Engineer: The target is an ATPase from Sphingomonas: MKACMVAAAALLVASAPARATVLASSGNGFEVESRVDTALPPAALFRAFGDLPSWWSAEHSYSGKSANLSLDLKPGGCWCERLPSGGGVEHMRVAFVDPPSRIVLTGALGPLLAEATTGVMQVVIEPSATGSSLVINYRAAGFAKGGAARLAPAVDQVLAIQAKRLAARAEELARKR

The starting minibinder is: DEDEEFEAKAKESMAEIKELMKGMSPNDQRLVRHDLGWLVVSIKDPKEKKEFAEIVLERAKERAR

Predicted structure:
């Protein structure tokens, strides 16, 4: 008796969950970090990062429209947002780019912009056994009413959301169909 | 229970924030909406949501002065 059943397994590509952690928190500073593992090579994630409006959520933009965001991915380049009023926001500024593995930015993101606080974001993309690892780290320090550290949980959760969106956009772009 | 109380307090703060926004300029309203998006909307824990809603309310009161 021959029971040879070759079942074609339908492969569902689930995006890896983002892992988010408040690494440090003290009165006037904090450090948060989000990590996403993906089957994609580092260059795919790096390319997707450069198309900021396509992955950053509109809910976490000043204007409410991600299409108003821009990123000039070179040293001195702006992660900026234009406003309907004709003004603008500098969320971050690019300090270092080493394609496809590392980007360093400085700035106050959004919720820290009105404070005497700023930070450094490091985006690190490393190859792994199964693809690559995307890590977004943000360190903030300075004076904020009530202490900058109290904002850490909210910043951590938002950056985790964005890291997941970045990975999902990169996966979308990589699909041939 | 405590989670229901925290969520009710967060809703009260959100309602007060909305009321304050009626007297604000369009730019100040955008600042408050941006704060809500970053600090409140994505928070799942009821106690944290209450605390962040209170932070946004205090910021909104300062803008309204």
């Amino acid at each position: 008796m021959k029971a040879c059943m070759v079942a074609a397994a339908a492969l569902l590509v689930a995006s890896a969950p983002a892992r988010a952690t408040v690494l440090a928190s003290s009165g006037n500073g904090f450090e948060v970090e989000s990590r996403v593992d993906t089957a994609l090579p580092p260059a795919a994630l790096f390319r997707a990062f450069g198309d900021l409006p396509s992955w950053w959520s509109a809910e976490h933009s000043y204007s409410g429209k991600s299409a108003n965001l821009s990123l000039d991915l070179k040293p001195g380049g702006c992660w900026c947002e234009r406003l309907p009023s004709g003004g603008g926001v500098e969320h971050m500024r690019v300090a270092f780019v080493d394609p496809p593995s590392r980007i360093v930015l400085t700035g106050a993101l959004g919720p820290l912009l009105a404070e005497a606080t700023t930070g450094v974001m490091q985006v690190v993309i490393e190859p792994s056994a199964t693809g690559s690892s995307l890590v977004i780290n943000y360190r903030a320090a300075g004076f904020a009413k009530g202490g900058a550290a109290r904002l850490a949980p909210a910043v951590d959760q938002v950056l985790a959301i964005q890291a997941k969106r970045l990975a999902a956009r990169a996966e979308e772009l990589a699909r041939k169909r | 229970d405590e989670d229901e109380e925290f969520e009710a307090k967060a809703k009260e703060s959100m309602a007060e924030i909305k009321e304050l926004m009626k007297g604000m300029s369009p730019n100040d309203q955008r600042l408050v909406r941006h704060d809500l998006g970053w600090l409140v909307v994505s928070i799942k824990d009821p106690k944290e949501k209450k605390e962040f809603a209170e932070i946004v309310l205090e910021r909104a009161k300062e803008r309204a002065r």

Structures, and whether an edit helps, hurts or preserves binding, are computed rather than measured.

The first mutant combines F6→D, V32→T and S42→A. Binder S42 hydrogen-bonds to target H60, while F6 and V32 make no lasting target contact. What happens?

Analyst: Predicted affinity decreases, and no reliable complex emerges. Alanine cannot keep serine's side-chain hydrogen bond, but the other edits might also disturb the binder's fold.

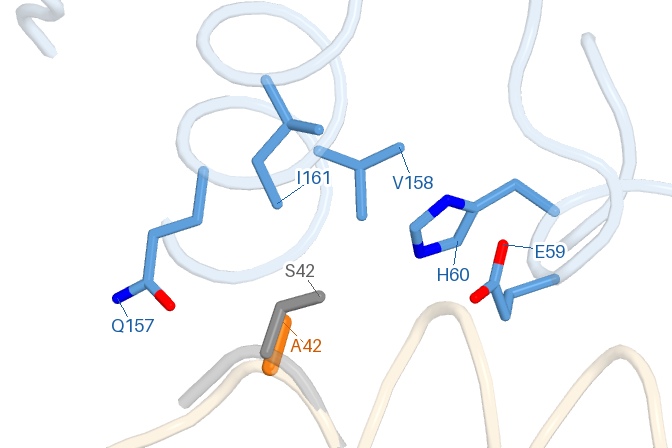
S42→A near target E59, H60 and Q157, with old side chains gray, new ones orange and target residues blue. Dashes in these pictures mark polar contacts in a single prediction; the discussion ignores those that don't recur across predictions.

Engineer: Back on the starting design, what about R30→K, H34→Y and L39→D? R30 rests against target Y62 and P84, H34 against S61, Y62, G110 and P111, and L39 against P111, L151 and A154.

Analyst: There is a large decrease in predicted affinity, and the binder's placement is uncertain. Putting aspartate's charge against a nonpolar patch is plausibly costly, though no edit is isolated.

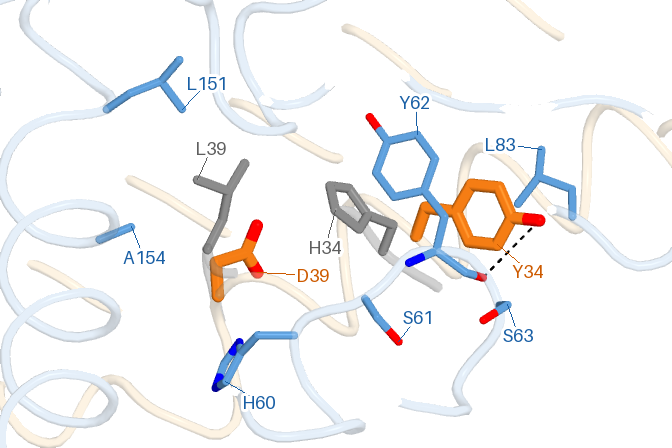
H34→Y and L39→D near target Y62, L151 and A154.

Engineer: And L31→M alone? That leucine leans on target Y62.

Analyst: Predicted affinity holds about level. Methionine also reaches Y62, so either nonpolar side chain seems adequate in this design. The start remains the incumbent.

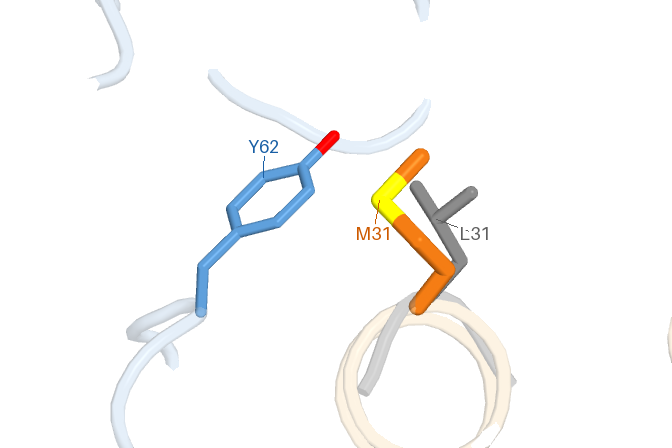
L31→M beside target Y62.

Engineer: Take I43→K, F52→H and R59→A. I43 touches target A154, and F52 lies against R150, L151, P153 and A154. Binder R59 hydrogen-bonds to the target's P111 backbone and forms a salt bridge with E115.

Analyst: Predicted affinity decreases sharply, with no trustworthy bound structure. Two nonpolar side chains turn polar and the arginine's charge disappears; any of these could contribute.

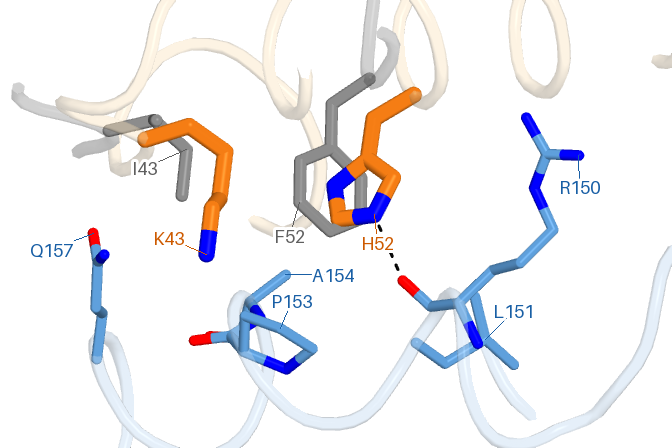
F52→H and I43→K near target R150, P153 and A154.

Engineer: How about R30→Q, L31→I and F52→G? The old residues meet target Y62 and P84, Y62 alone, and the R150 to A154 stretch, respectively.

Analyst: Predicted affinity increases greatly, making this the incumbent. Q30 only grazes target Y62, S63 and P84, I31 keeps Y62, and G52 has no persistent contact. Binder I43 now reaches target Q157, and binder E48 hydrogen-bonds to it. Removing the bulky ring may let this region settle closer, but the three edits share the credit.

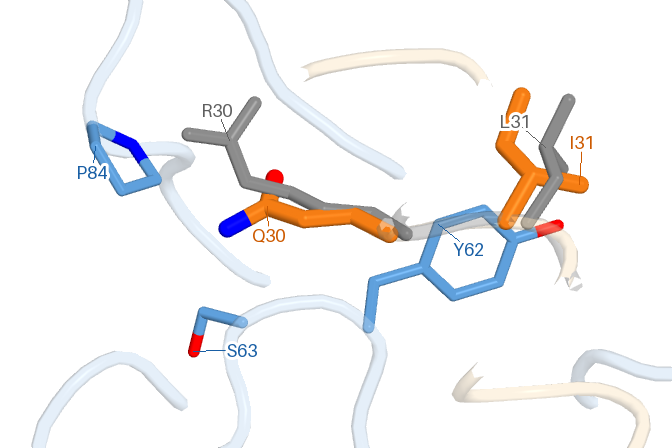
R30→Q and L31→I near target Y62, S63 and P84.

Engineer: On that incumbent, what does I43→M do? This loop isoleucine touches target A154 and Q157.

Analyst: It leaves predicted affinity essentially unchanged, so I43 stays. Methionine keeps those neighbors and adds P153, apparently an equivalent nonpolar fit.

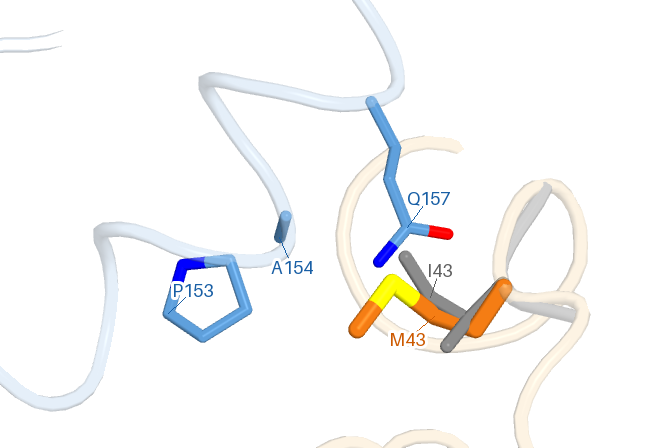
I43→M near target P153, A154 and Q157.

Engineer: Next door, binder K44 hydrogen-bonds through its backbone to target Q157. What about K44→E?

Analyst: Again, predicted affinity hardly moves, and K44 stays. The hydrogen bond survives, although binder I31 loses contact with target Y62. A backbone interaction can presumably tolerate a reversed side-chain charge.

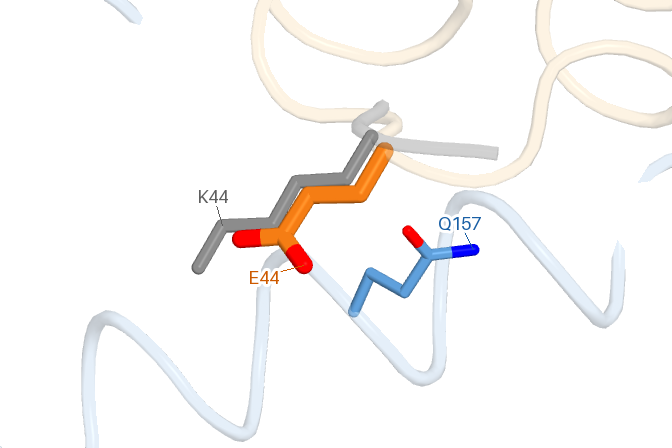
K44→E beside target Q157.

Engineer: Suppose I43, against target A154 and Q157, takes the edit I43→H.

Analyst: Predicted affinity decreases. Histidine keeps those contacts, adds P153 and hydrogen-bonds to Q157. However, binder K44 loses its bond to Q157, and binder E48 leaves P153. The polar ring may displace its neighbors in a way methionine does not.

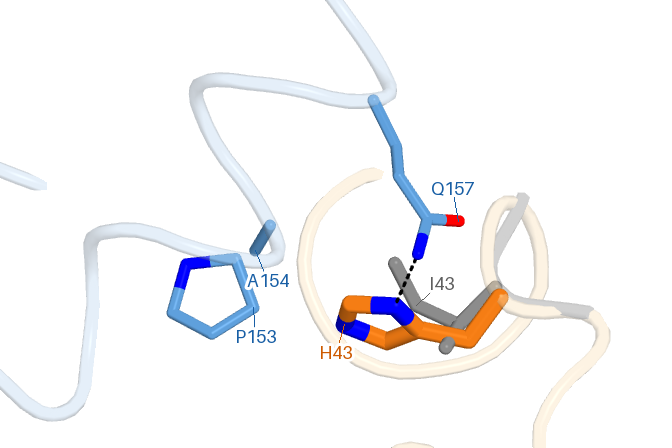
I43→H near target P153, A154 and Q157.

Engineer: Consider D35→H, S42→R and R59→M. D35 brushes target P111, S42 bonds to H60, and R59 holds the P111 backbone and E115.

Analyst: This brings a steep decrease in predicted affinity. H35 only skims target Y62, G110 and P111. R42 pairs with target E59 and touches I161, while M59 makes no stable contact. Binder H34 gains a bond to the S61 backbone but loses P111, and K44 releases Q157. The new salt bridge apparently cannot repay the combined losses.

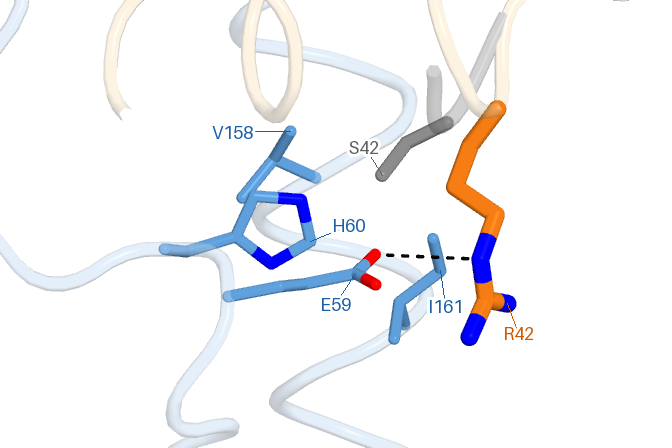
S42→R near target E59, H60 and I161.

Engineer: Binder E58 forms a salt bridge with target R150. What follows from E58→R?

Analyst: A decrease in predicted affinity. The salt bridge goes, and arginine lies against target K145 instead. Both target residues are positively charged, which likely explains the preference for glutamate.

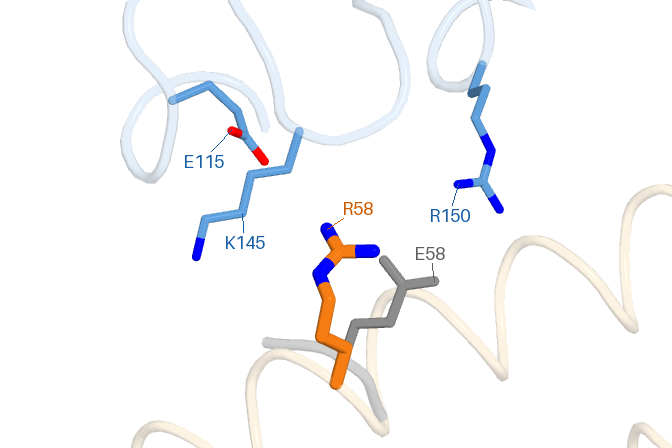
E58→R near target E115, K145 and R150.

Engineer: What about I31→L, K44→S and E48→P? I31 touches target Y62, the K44 backbone bonds to Q157, and E48 touches P153 while also bonding to Q157.

Analyst: Predicted affinity is about the same, so the incumbent stands. L31 keeps Y62, and S44 keeps the backbone bond. P48 retains P153 without bonding to Q157, while binder L39 regains target P111. The glutamate's hydrogen bond seems dispensable, at least in this combination.

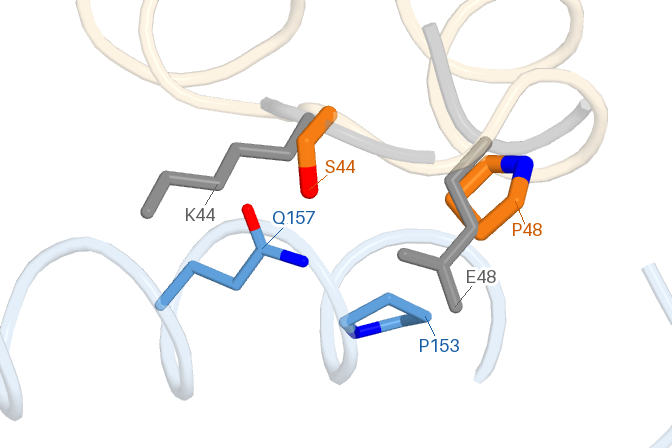
E48→P and K44→S near target P153 and Q157.

Engineer: Binder Q30 only lightly touches target Y62, S63 and P84. How does Q30→I fare?

Analyst: Predicted affinity increases, and this mutant becomes the incumbent. Isoleucine nestles against Y62 and P84, and binder R59 gains contact with target A114. A branched hydrocarbon probably suits the tyrosine and proline rings better than a polar amide does.

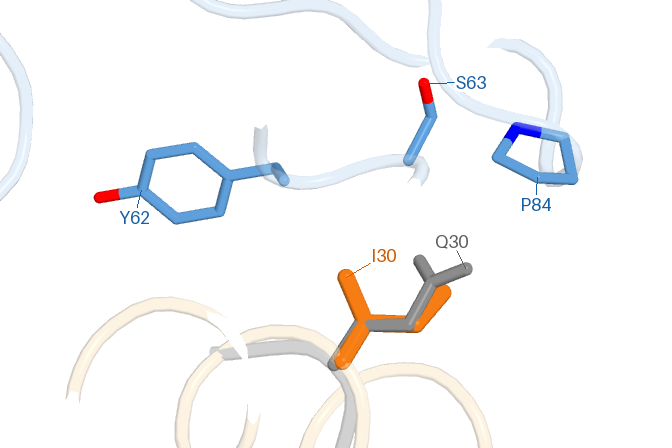
Q30→I near target Y62, S63 and P84.

Engineer: With I30 in place, what about I31→M, also at target Y62?

Analyst: Here predicted affinity decreases. Methionine still touches Y62, but binder R59 loses target A114. Methionine was tolerated in the starting design, so its effect seems to depend on the surrounding residues; the local contacts don't explain it.

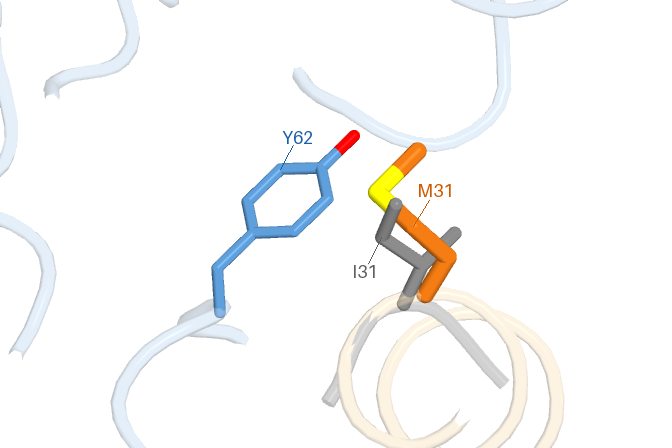
I31→M beside target Y62.

Engineer: Now combine S42→A, I43→M and K44→E. S42 bonds to target H60, I43 touches A154 and Q157, and the K44 backbone bonds to Q157.

Analyst: Predicted affinity decreases substantially. A42 makes only glancing contact with target H60, Q157, V158 and I161. M43 touches P153 and A154, and E44 merely brushes Q157. Binder E48 loses its Q157 bond, and R59 loses A114. The edits at 43 and 44 were each neutral on the previous incumbent, so suspicion falls on losing serine's hydroxyl, though the combination could be responsible.

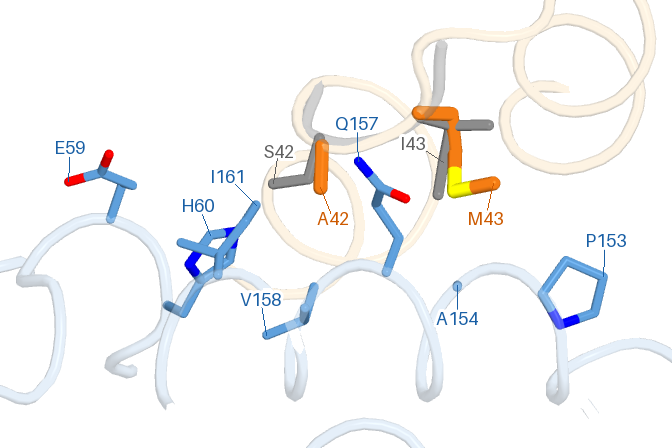
S42→A and I43→M near target H60, A154 and Q157.

Engineer: And H34→W, L39→H and E58→Y? H34 sits against target S61, Y62, G110 and P111, L39 touches L151, and E58 pairs with R150.

Analyst: The decrease in predicted affinity is large, and no dependable binding arrangement appears. Tryptophan may crowd its site, histidine brings polarity to a nonpolar contact, and tyrosine lacks the negative charge. Their effects can't be separated.

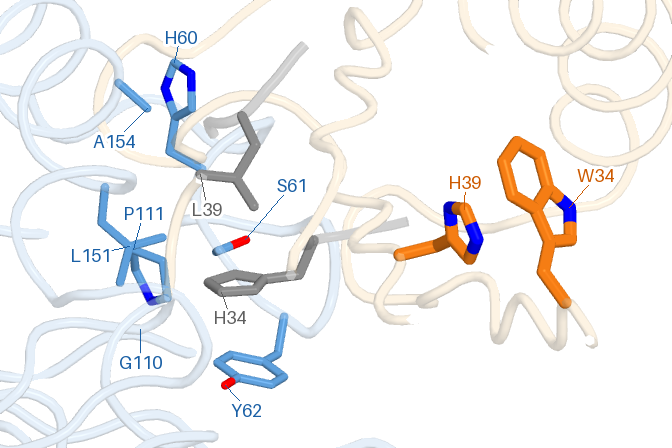
H34→W and L39→H, overlaid on the incumbent's pose, near target Y62, P111 and L151.

Engineer: What of H34→E, S42→F and I55→D? H34 has those same neighbors, S42 bonds to target H60, and I55 lies along R150 and L151.

Analyst: Predicted affinity again decreases heavily, and the complex cannot be placed with confidence. Acids at close-fitting contacts and a large ring replacing serine are all plausible causes.

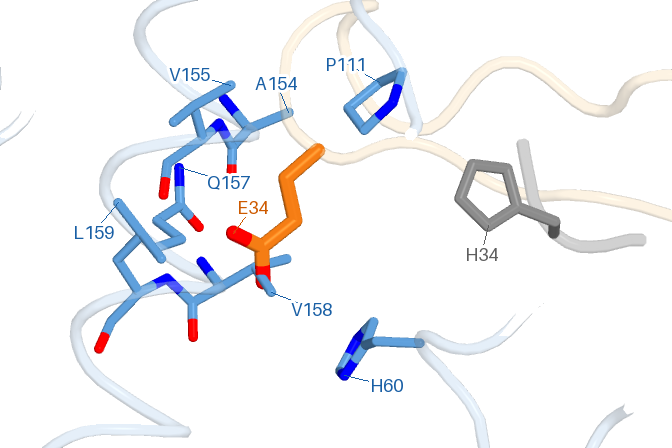
H34→E, overlaid on the incumbent's pose, with target H60, P111 and V155.

Engineer: Which design comes out best overall?

Analyst: The incumbent carrying R30→I, L31→I and F52→G. Its predicted affinity is far above the start's, and its modelled interface is confident.

Its sequence is: DEDEEFEAKAKESMAEIKELMKGMSPNDQIIVRHDLGWLVVSIKDPKEKKEGAEIVLERAKERAR

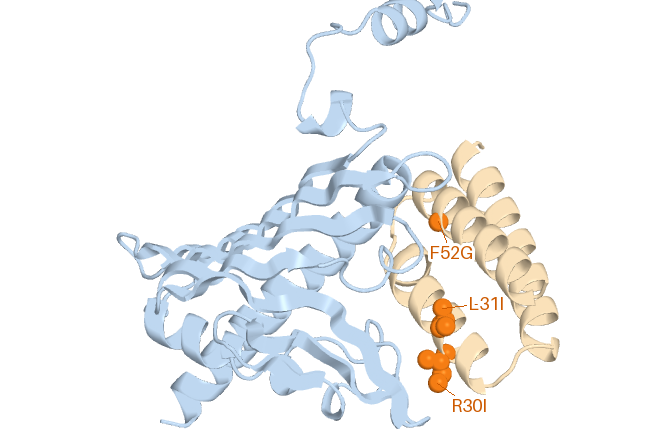
The whole final complex, with the target pale blue, the binder pale orange and side chains that differ from the start as orange spheres.

Engineer: So what does this target want from a binder?

Analyst: The predictions favor nonpolar side chains at binder positions 30 and 31 against target Y62, with I30 also covering P84. Further along that helix, H34 fits against target S61, Y62, G110 and P111, and L39 meets L151. W38 lies among target W56, H60, L109, P111, V155 and V158, and both it and G37 hydrogen-bond to H60, though neither was edited. A small hydroxyl at 42 also engages H60.

In the loop, they favor isoleucine or methionine at 43, while 44 works through its backbone and tolerates different side chains. On the following helix, the best design has glycine at 52 and a nonpolar I55 against target R150 and L151. Its charges complement the target's: binder E58 with R150, binder R59 with E115, and binder E62 with K145.

The predictions argue against a positive charge at 58, histidine at 43, and methionine at 31 beside I30. Every mutant replacing H34, L39, S42, I55 or R59 also has lower predicted affinity, but those edits always came in groups, so the case for keeping each is less certain.